# Shaping a minibinder against an MmcQ/YjbR family protein

The target is an MmcQ/YjbR family DNA-binding protein from Actinomycetes. Its binding site spans several strands, with adjoining loops and helical residues.

Target sequence: MNRARAIALGLPEATEADHHGIASFRVRGKIFATVPDDRHLRIMLDENGIRSVTAEFPSVCHEYYWGEKLACVVVAIEAASTGLLRELLEDAYRRKAPVSLARQINIAEHEH

Starting minibinder, 66 residues: NRRRRLRRIARRYLRRILAILERRGLAEQADIIEDFLDDVDDDDDPEYYTERNVAEFERRYRRLAQ

A model of the two together, with the target as the first chain:
């Protein structure tokens, strides 16, 4: 849990809010991930991203539906590598963050 | 047109669902509905919210409102 939280809050202007005991990670008020319990992370990817990561890592994560709408990916934190967690959290963050903040992540990745 | 109307109807039901979920403390579902509302507000393609999706939102709202 601390590993996932550290990654999420390390993103530019990311904040943590409590919602009836459920932590949420937000940028400029928009939600990109939540922590339903100590072992799982819900990551707000688009449908293509959800399907891709669940197809590649089916023992680590699964699709989550609200009714018939594909809503998010659920990730078992202890089963996921730090690299995978970072990739998914950054992808969800980019969907919600303004372009100027999202660019800061891309620049940091290319400086090496 | 019909697609813009479907988007407005979807937004209306999603807001109503969110209000009920918030009052009941159903945080996990409320967070999902907030994500959906972000998509409605950011998405410029009305086909994203189909008659099927809107009907699903209506059914779930009616069940919650009981």
């Amino acid at each position: 849990m601390n590993r996932a939280r550290a990654i999420a809050l390390g993103l530019p202007e990311a904040t943590e809010a409590d919602h009836h005991g459920i932590a949420s990670f937000r940028v400029r008020g928009k939600i990109f991930a939540t922590v339903p319990d100590d072992r799982h992370l819900r990551i707000m990817l688009d449908e293509n991203g959800i399907r891709s990561v669940t197809a590649e890592f089916p023992s680590v994560c699964h699709e989550y539906y609200w009714g018939e709408k594909l809503a998010c990916v659920v990730v078992a934190i202890e089963a996921a590598s730090t690299g995978l967690l970072r990739e998914l959290l950054e992808d969800a963050y980019r969907r919600k963050a303004p372009v100027s903040l999202a660019r800061q992540i891309n620049i940091a990745e290319h400086e090496h | 047109n019909r697609r813009r109307r479907l988007r407005r109807i979807a937004r209306r039901y999603l807001r109503r669902i969110l209000a009920i979920l918030e009052r009941r403390g159903l945080a996990e579902q409320a967070d999902i509905i907030e994500d959906f509302l972000d998509d409605v507000d950011d998405d410029d393609d009305p086909e994203y919210y189909t008659e099927r999706n809107v009907a699903e939102f209506e059914r779930r709202y009616r069940r919650l409102a009981q």

The site offers nonpolar surface at Ile31, Met44, Tyr64 and Trp66, and positive charge at Arg26, Lys30, Arg42, Lys69, Arg95 and Lys96. The binder's second helix supplies most of the contacts, supported by its first and third.

All structures and changes in binding described here are computed rather than measured. Each step makes one or more substitutions in the parent, the best binder so far.

## The second helix and its neighbours

Step 1. If we introduce leucine in place of Glu28, valine in place of Ala30 and glutamine in place of Asp35, we see much looser predicted binding. In the parent, Glu28 forms a salt bridge with target Arg42, and Asp35 with target Lys96, while Ala30 grazes target His19. The variant cannot be placed reliably, so lost charge and added bulk both remain possible causes.

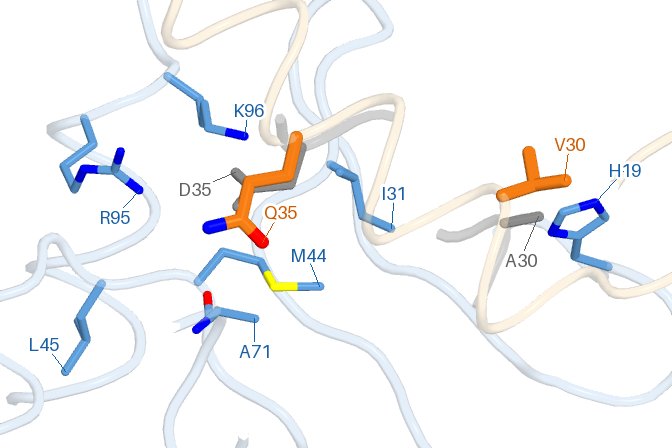
Gln35 and Val30 overlaid on the parent's pose near target His19, Met44 and Lys96, with old side chains gray, new ones orange and target residues blue. Throughout, dashed lines are the polar contacts of just the one model drawn; the text follows the consensus of the predictions, so the two can differ.

Step 2. Our calculations indicate that arginine in place of Glu22, with tryptophan in place of Phe36, strongly disfavors complex formation. The parent's Glu22 hydrogen bonds to target His19, and its Phe36 nestles against target Trp66, Lys69 and Ala71. Reversing the charge or enlarging the ring could spoil these fits, but no dependable complex emerges to show how.

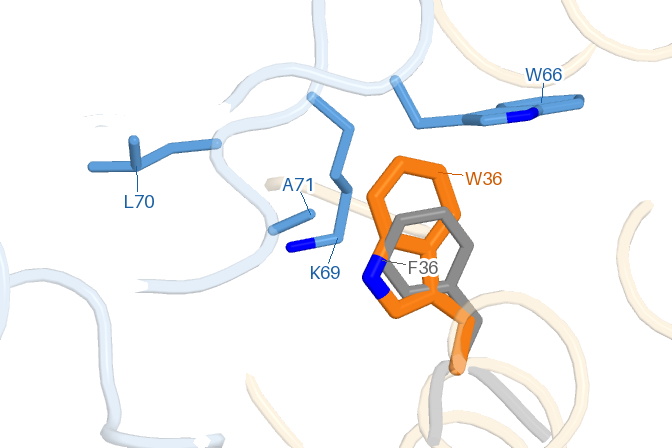
Tryptophan in place of Phe36, overlaid on the parent's pose beside target Trp66, Lys69 and Ala71.

Step 3. Put simply, alanine in place of Asp31 pushes predicted binding sharply downward. The aspartate hydrogen bonds to target His19, pairs with target Arg26 and rests against target Ile31 and Thr34. A methyl group can make neither polar interaction, which may explain why the variant has no well-defined pose.

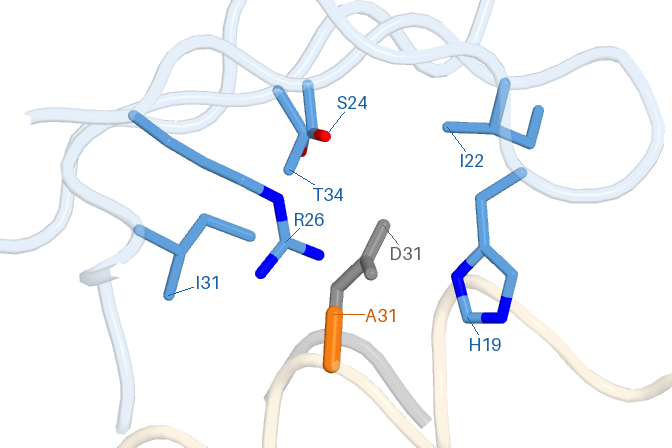
Alanine in place of Asp31, overlaid on the parent's pose near target His19, Arg26 and Thr34.

Step 4. According to the structural model, methionine in place of Gln29, with isoleucine in place of Ala30, greatly decreases binding. Methionine gives up the amide that hydrogen bonds to target Trp66, and isoleucine adds bulk near target His19. As in step 1, a branched residue at binder position 30 accompanies an uncertain pose, though neither step isolates it. The starting design remains the parent.

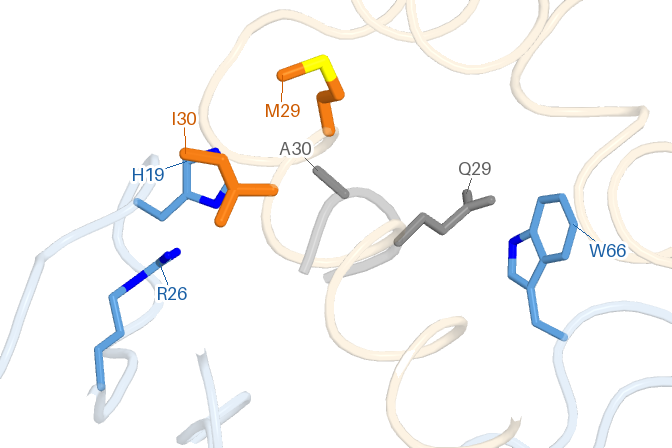
Binder substitutions Met29 and Ile30, overlaid on the parent's pose near target His19, Arg26 and Trp66.

Step 5. Relative to the parent, alanine in place of Asp35 is predicted to favor complex formation. Alanine keeps the contact with target Met44 but surrenders the salt bridge to target Lys96. That lysine also switches from binder Asp38 to Asp39, while Asp38 gains a hydrogen bond to the backbone of target Ile31. Plausibly, a carboxylate beside methionine costs more in lost hydration than its salt bridge repays. Ala35 is carried forward.

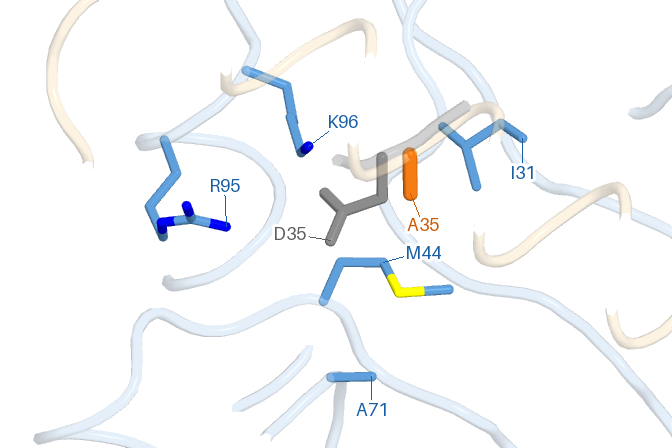
Alanine in place of Asp35, with target Ile31, Met44 and Lys96.

Step 6. If we introduce serine in place of Asp31 and arginine in place of Asp44, the model shows tighter binding. Ser31 loses the hydrogen bond to target His19 and only brushes target Ile22, Ile31 and Thr34. In the binder's loop, where Asp44 has no lasting contact, Arg44 lies against target Arg95 and Lys96 and hydrogen bonds to their backbone, despite the like charges. The backbone of binder Ala35 also bonds to target Lys96.

These gains may outweigh the loss at position 31, although the substitutions are not separated. Aspartate is evidently dispensable in this setting, despite step 3. Both substitutions enter the parent.

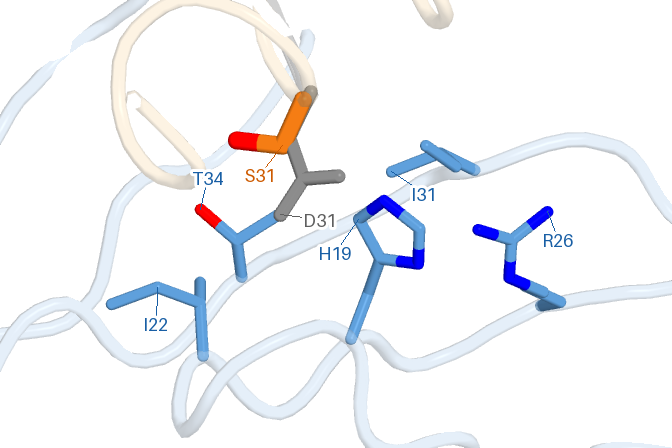
Serine in place of Asp31, with target His19, Ile22, Ile31 and Thr34.

## Around target Tyr64 to Lys69

Step 7. Our calculations indicate that glutamate in place of Ile32, asparagine in place of Asp45 and aspartate in place of Glu47 together strongly disfavor complex formation. The parent's Ile32 sits against target Tyr64 and Trp66, where burying a charge would probably be costly. Asn45 also cannot keep the salt bridge to target Lys69, which binder Glu47 scarcely reaches. Without a trustworthy pose, these explanations remain inferences.

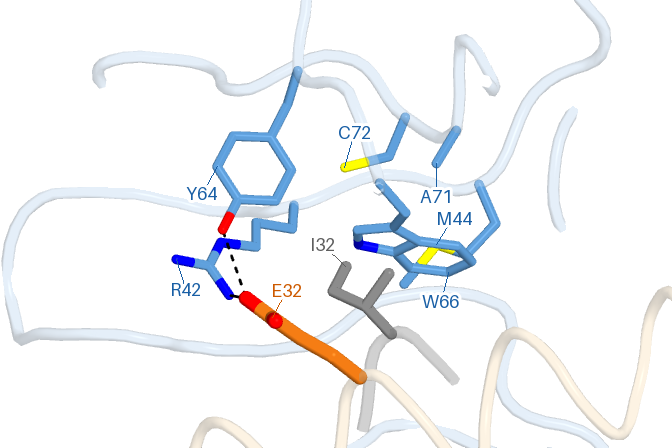
Glutamate in place of Ile32, with target Met44, Tyr64 and Trp66.

Step 8. In essence, isoleucine in place of Glu56, with tyrosine in place of Phe57, moves predicted binding neither up nor down. Ile56 keeps contact with target Glu68 while removing a like-charge pairing, but Tyr57 meets target Trp66 more lightly than phenylalanine does. A gain and a loss may cancel, or both may be unimportant. The parent is retained.

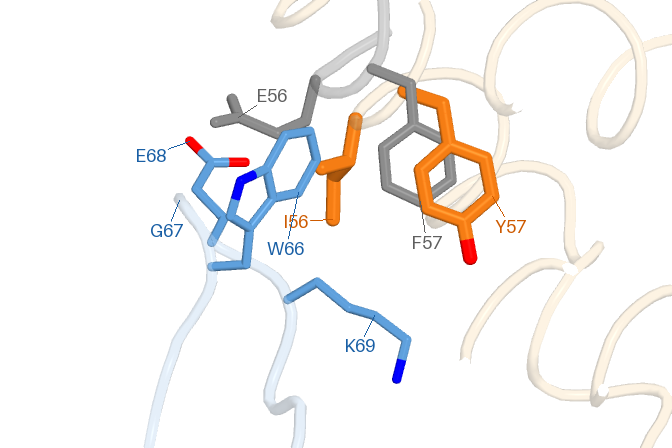
Binder substitutions Ile56 and Tyr57, with target Trp66, Gly67, Glu68 and Lys69.

## The second helix, from its start to the following loop

Step 9. According to the structural model, glycine in place of Ala27, histidine in place of Glu28 and tyrosine in place of Phe57 together increase binding. Gly27 retains little of alanine's contact with target His20 and Ile22. His28 exchanges the salt bridge to target Arg42 for a hydrogen bond from its own backbone, and settles against target Ile22 and Pro36. Tyr57 here stays against target Trp66.

Elsewhere, binder Arg52 gains packing with target Glu68, and binder Ala35 loses its backbone bond. The histidine ring may suit its nonpolar neighbours, but credit belongs to the whole set, which is carried forward.

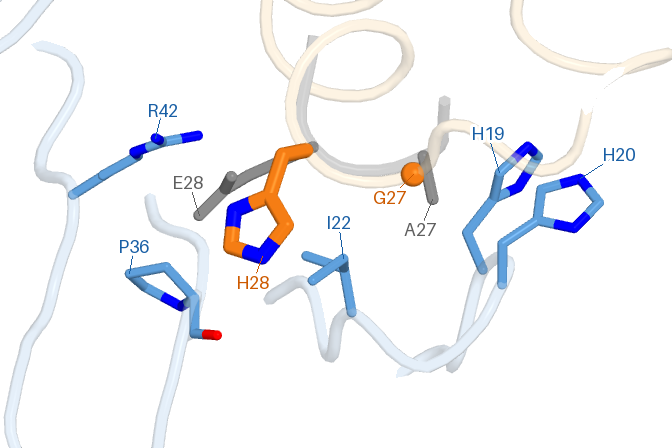
Binder substitutions His28 and Gly27, with target His20, Ile22, Pro36 and Arg42.

Step 10. Relative to the parent, arginine in place of Glu22, alanine in place of Gln29 and tyrosine in place of Ala35 are predicted to disfavor complex formation severely. The side chains that hydrogen bond to target His19 and Trp66 disappear, and a large ring arrives where alanine fits against target Ile31 and Met44. Crowding is plausible, though the variant's placement is unresolved.

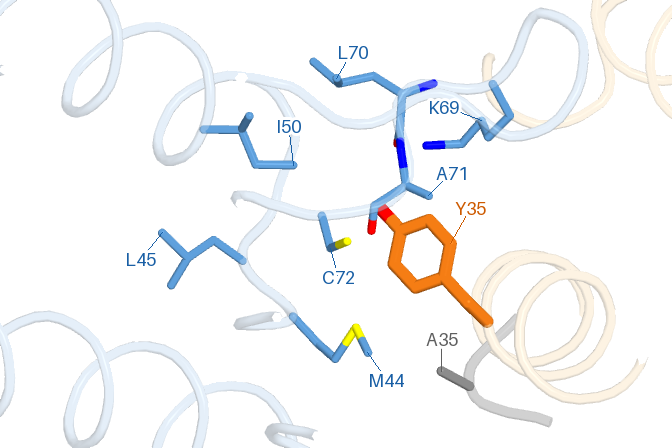
Tyrosine in place of Ala35, overlaid on the parent's pose near target Met44, Leu45 and Ala71.

Step 11. If we introduce isoleucine in place of Arg44, we see far looser computed binding. Isoleucine lacks arginine's reach and side-chain hydrogen bond donors, and the position loses its hold on target Arg95 and Lys96. Salt bridges from binder Asp42 to target Lys30 and from binder Asp45 to target Lys69 also vanish, as does the bond from binder Gln29 to target Trp66. This single substitution suggests that Arg44 steadies the wider interface.

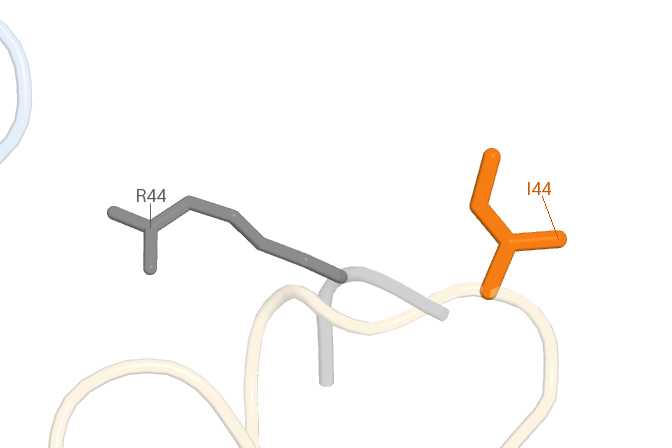
Isoleucine in place of Arg44, with the parent overlaid on the variant's pose and no target residue near enough to draw.

## The edges of the interface

Step 12. Our calculations indicate that glutamate in place of both Gln29 and Arg60 disfavors complex formation. Both new residues touch target Trp66, and Glu29 keeps the hydrogen bond to it. Binder Arg52 loses packing with target Glu68, but other contacts appear, so contacts alone explain little. Added negative charge in the region of that target glutamate is one possible cause.

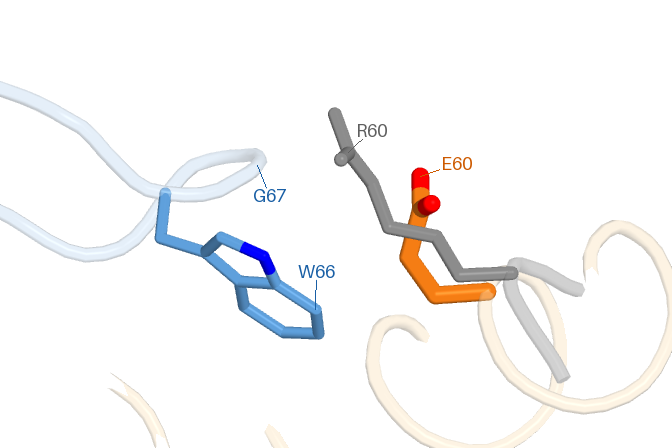
Glutamate in place of Arg60, with target Trp66 and Gly67.

Step 13. Put simply, isoleucine in place of Gln29, tyrosine in place of Asp39 and phenylalanine in place of Arg44 push predicted binding steeply downward. No convincing pose remains. In the parent, Asp39 pairs with the charges of target Arg95 and Lys96 while Arg44 holds their backbone, an arrangement that aromatic rings probably cannot reproduce. Isoleucine also lacks glutamine's means of hydrogen bonding to target Trp66.

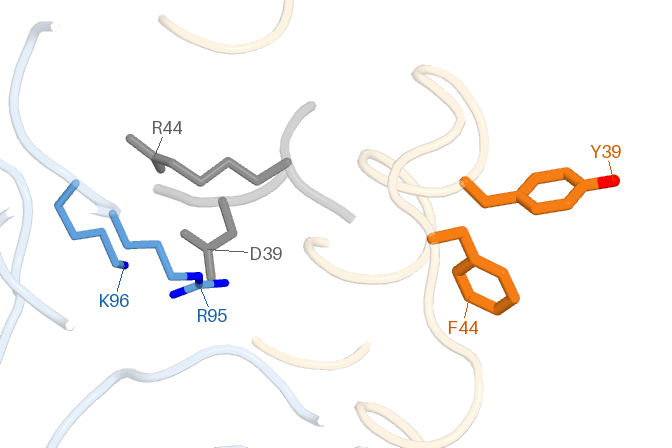
Binder substitutions Tyr39 and Phe44, overlaid on the parent's pose beside target Arg95 and Lys96.

Step 14. According to the structural model, arginine in place of both His28 and Glu56 decreases binding. Arg28 preserves histidine's contacts and adds a hydrogen bond to the backbone of target Pro36. Arg56 turns a like-charge pairing with target Glu68 into a salt bridge, although binder Arg52 stops packing there. These mostly attractive changes do not account for the result, a reminder that a new salt bridge need not improve a design.

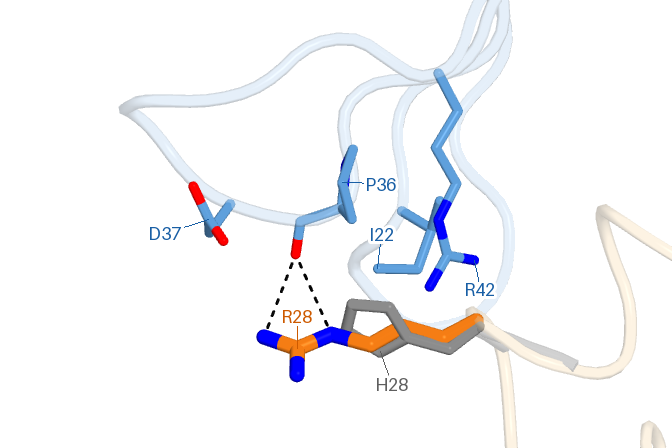
Arginine in place of His28, with target Ile22, Pro36 and Arg42.

## Target Trp66 and the surrounding charges

Step 15. Relative to the parent, serine in place of Asn1, with valine in place of Ile33, seems to leave predicted complex formation unaffected. Binder position 1 makes no persistent contact in either form. Valine still meets target Trp66, and binder Leu14 joins it, perhaps making up for the smaller side chain. Neither substitution is kept.

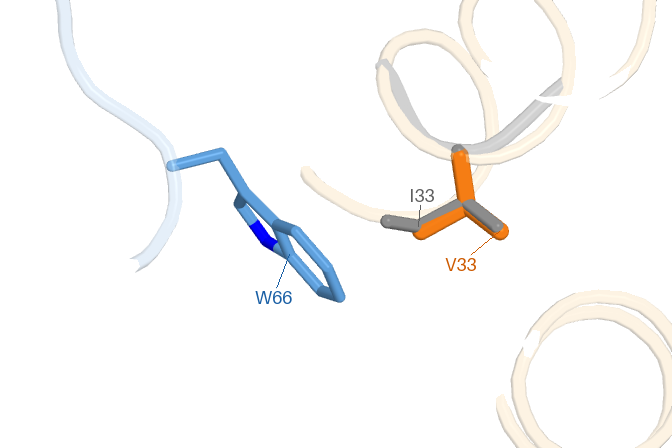
Valine in place of Ile33, beside target Trp66.

Step 16. If we introduce glutamate in place of Ile17, serine in place of Asp38 and glutamate in place of Arg52, the model shows much looser binding. Glu17 largely loses isoleucine's contact with target Trp66, and Glu52 faces target Glu68 with a like charge instead of a salt bridge. Ser38 bonds to target Lys96 rather than the backbone of target Ile31. Binder His28, Gln29 and Asp45 lose polar contacts too, suggesting a widespread disturbance.

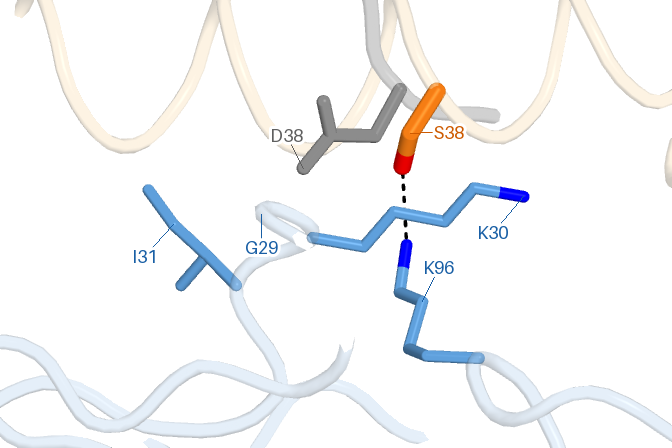
Serine in place of Asp38, with target Lys30, Ile31 and Lys96.

Step 17. Our calculations indicate that glutamate in place of Gln29 is roughly neutral toward complex formation. Glutamate keeps the hydrogen bond to target Trp66 and also leans against it, probably because either side chain can accept a bond from the indole NH. This points to Glu60, alone or in combination, as the liability in step 12. The parent keeps Gln29.

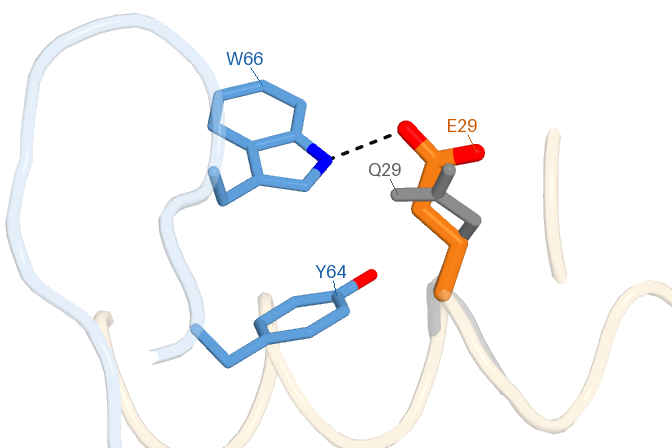
Glutamate in place of Gln29, with target Tyr64 and Trp66.

## The whole interface

The best design is the one from step 9, predicted to bind far better than the start. It carries Gly27, His28, Ser31, Ala35, Arg44 and Tyr57.

Final sequence: NRRRRLRRIARRYLRRILAILERRGLGHQASIIEAFLDDVDDDRDPEYYTERNVAEYERRYRRLAQ

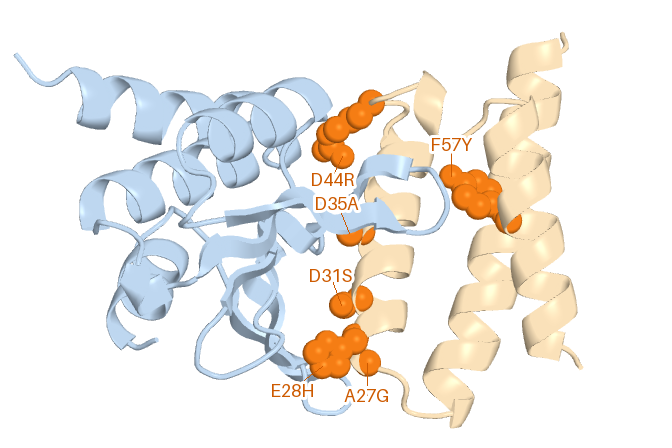
The final complex, with the target pale blue, the binder pale orange and side chains that differ from the start as orange spheres.

The predictions favor a binder that surrounds target Trp66 with nonpolar and aromatic side chains, here Ile17, Ile32, Ile33, Phe36 and Tyr57, with valine tolerated at 33. Binder position 29 suits a hydrogen bond acceptor, either glutamine or glutamate. Single substitutions give the clearest support to small, uncharged alanine at 35, against target Met44, and arginine at 44, reaching the backbone of target Arg95 and Lys96. Binder Gly27, His28, Ser31 and Tyr57 are supported only in combination.

Around this core, the favored binder keeps Glu22 for target His19, acidic residues at 34, 38, 39, 42 and 45 facing the target's lysines and arginines, and Arg52 opposite target Glu68. The predictions discourage isoleucine at binder position 44 and, at least in the starting design, alanine at 31. Less certainly, because these changes come with others, they argue against arginine at 22, extra bulk at 30, 35 and 36, and negative charge at 17, 32, 52 and 60.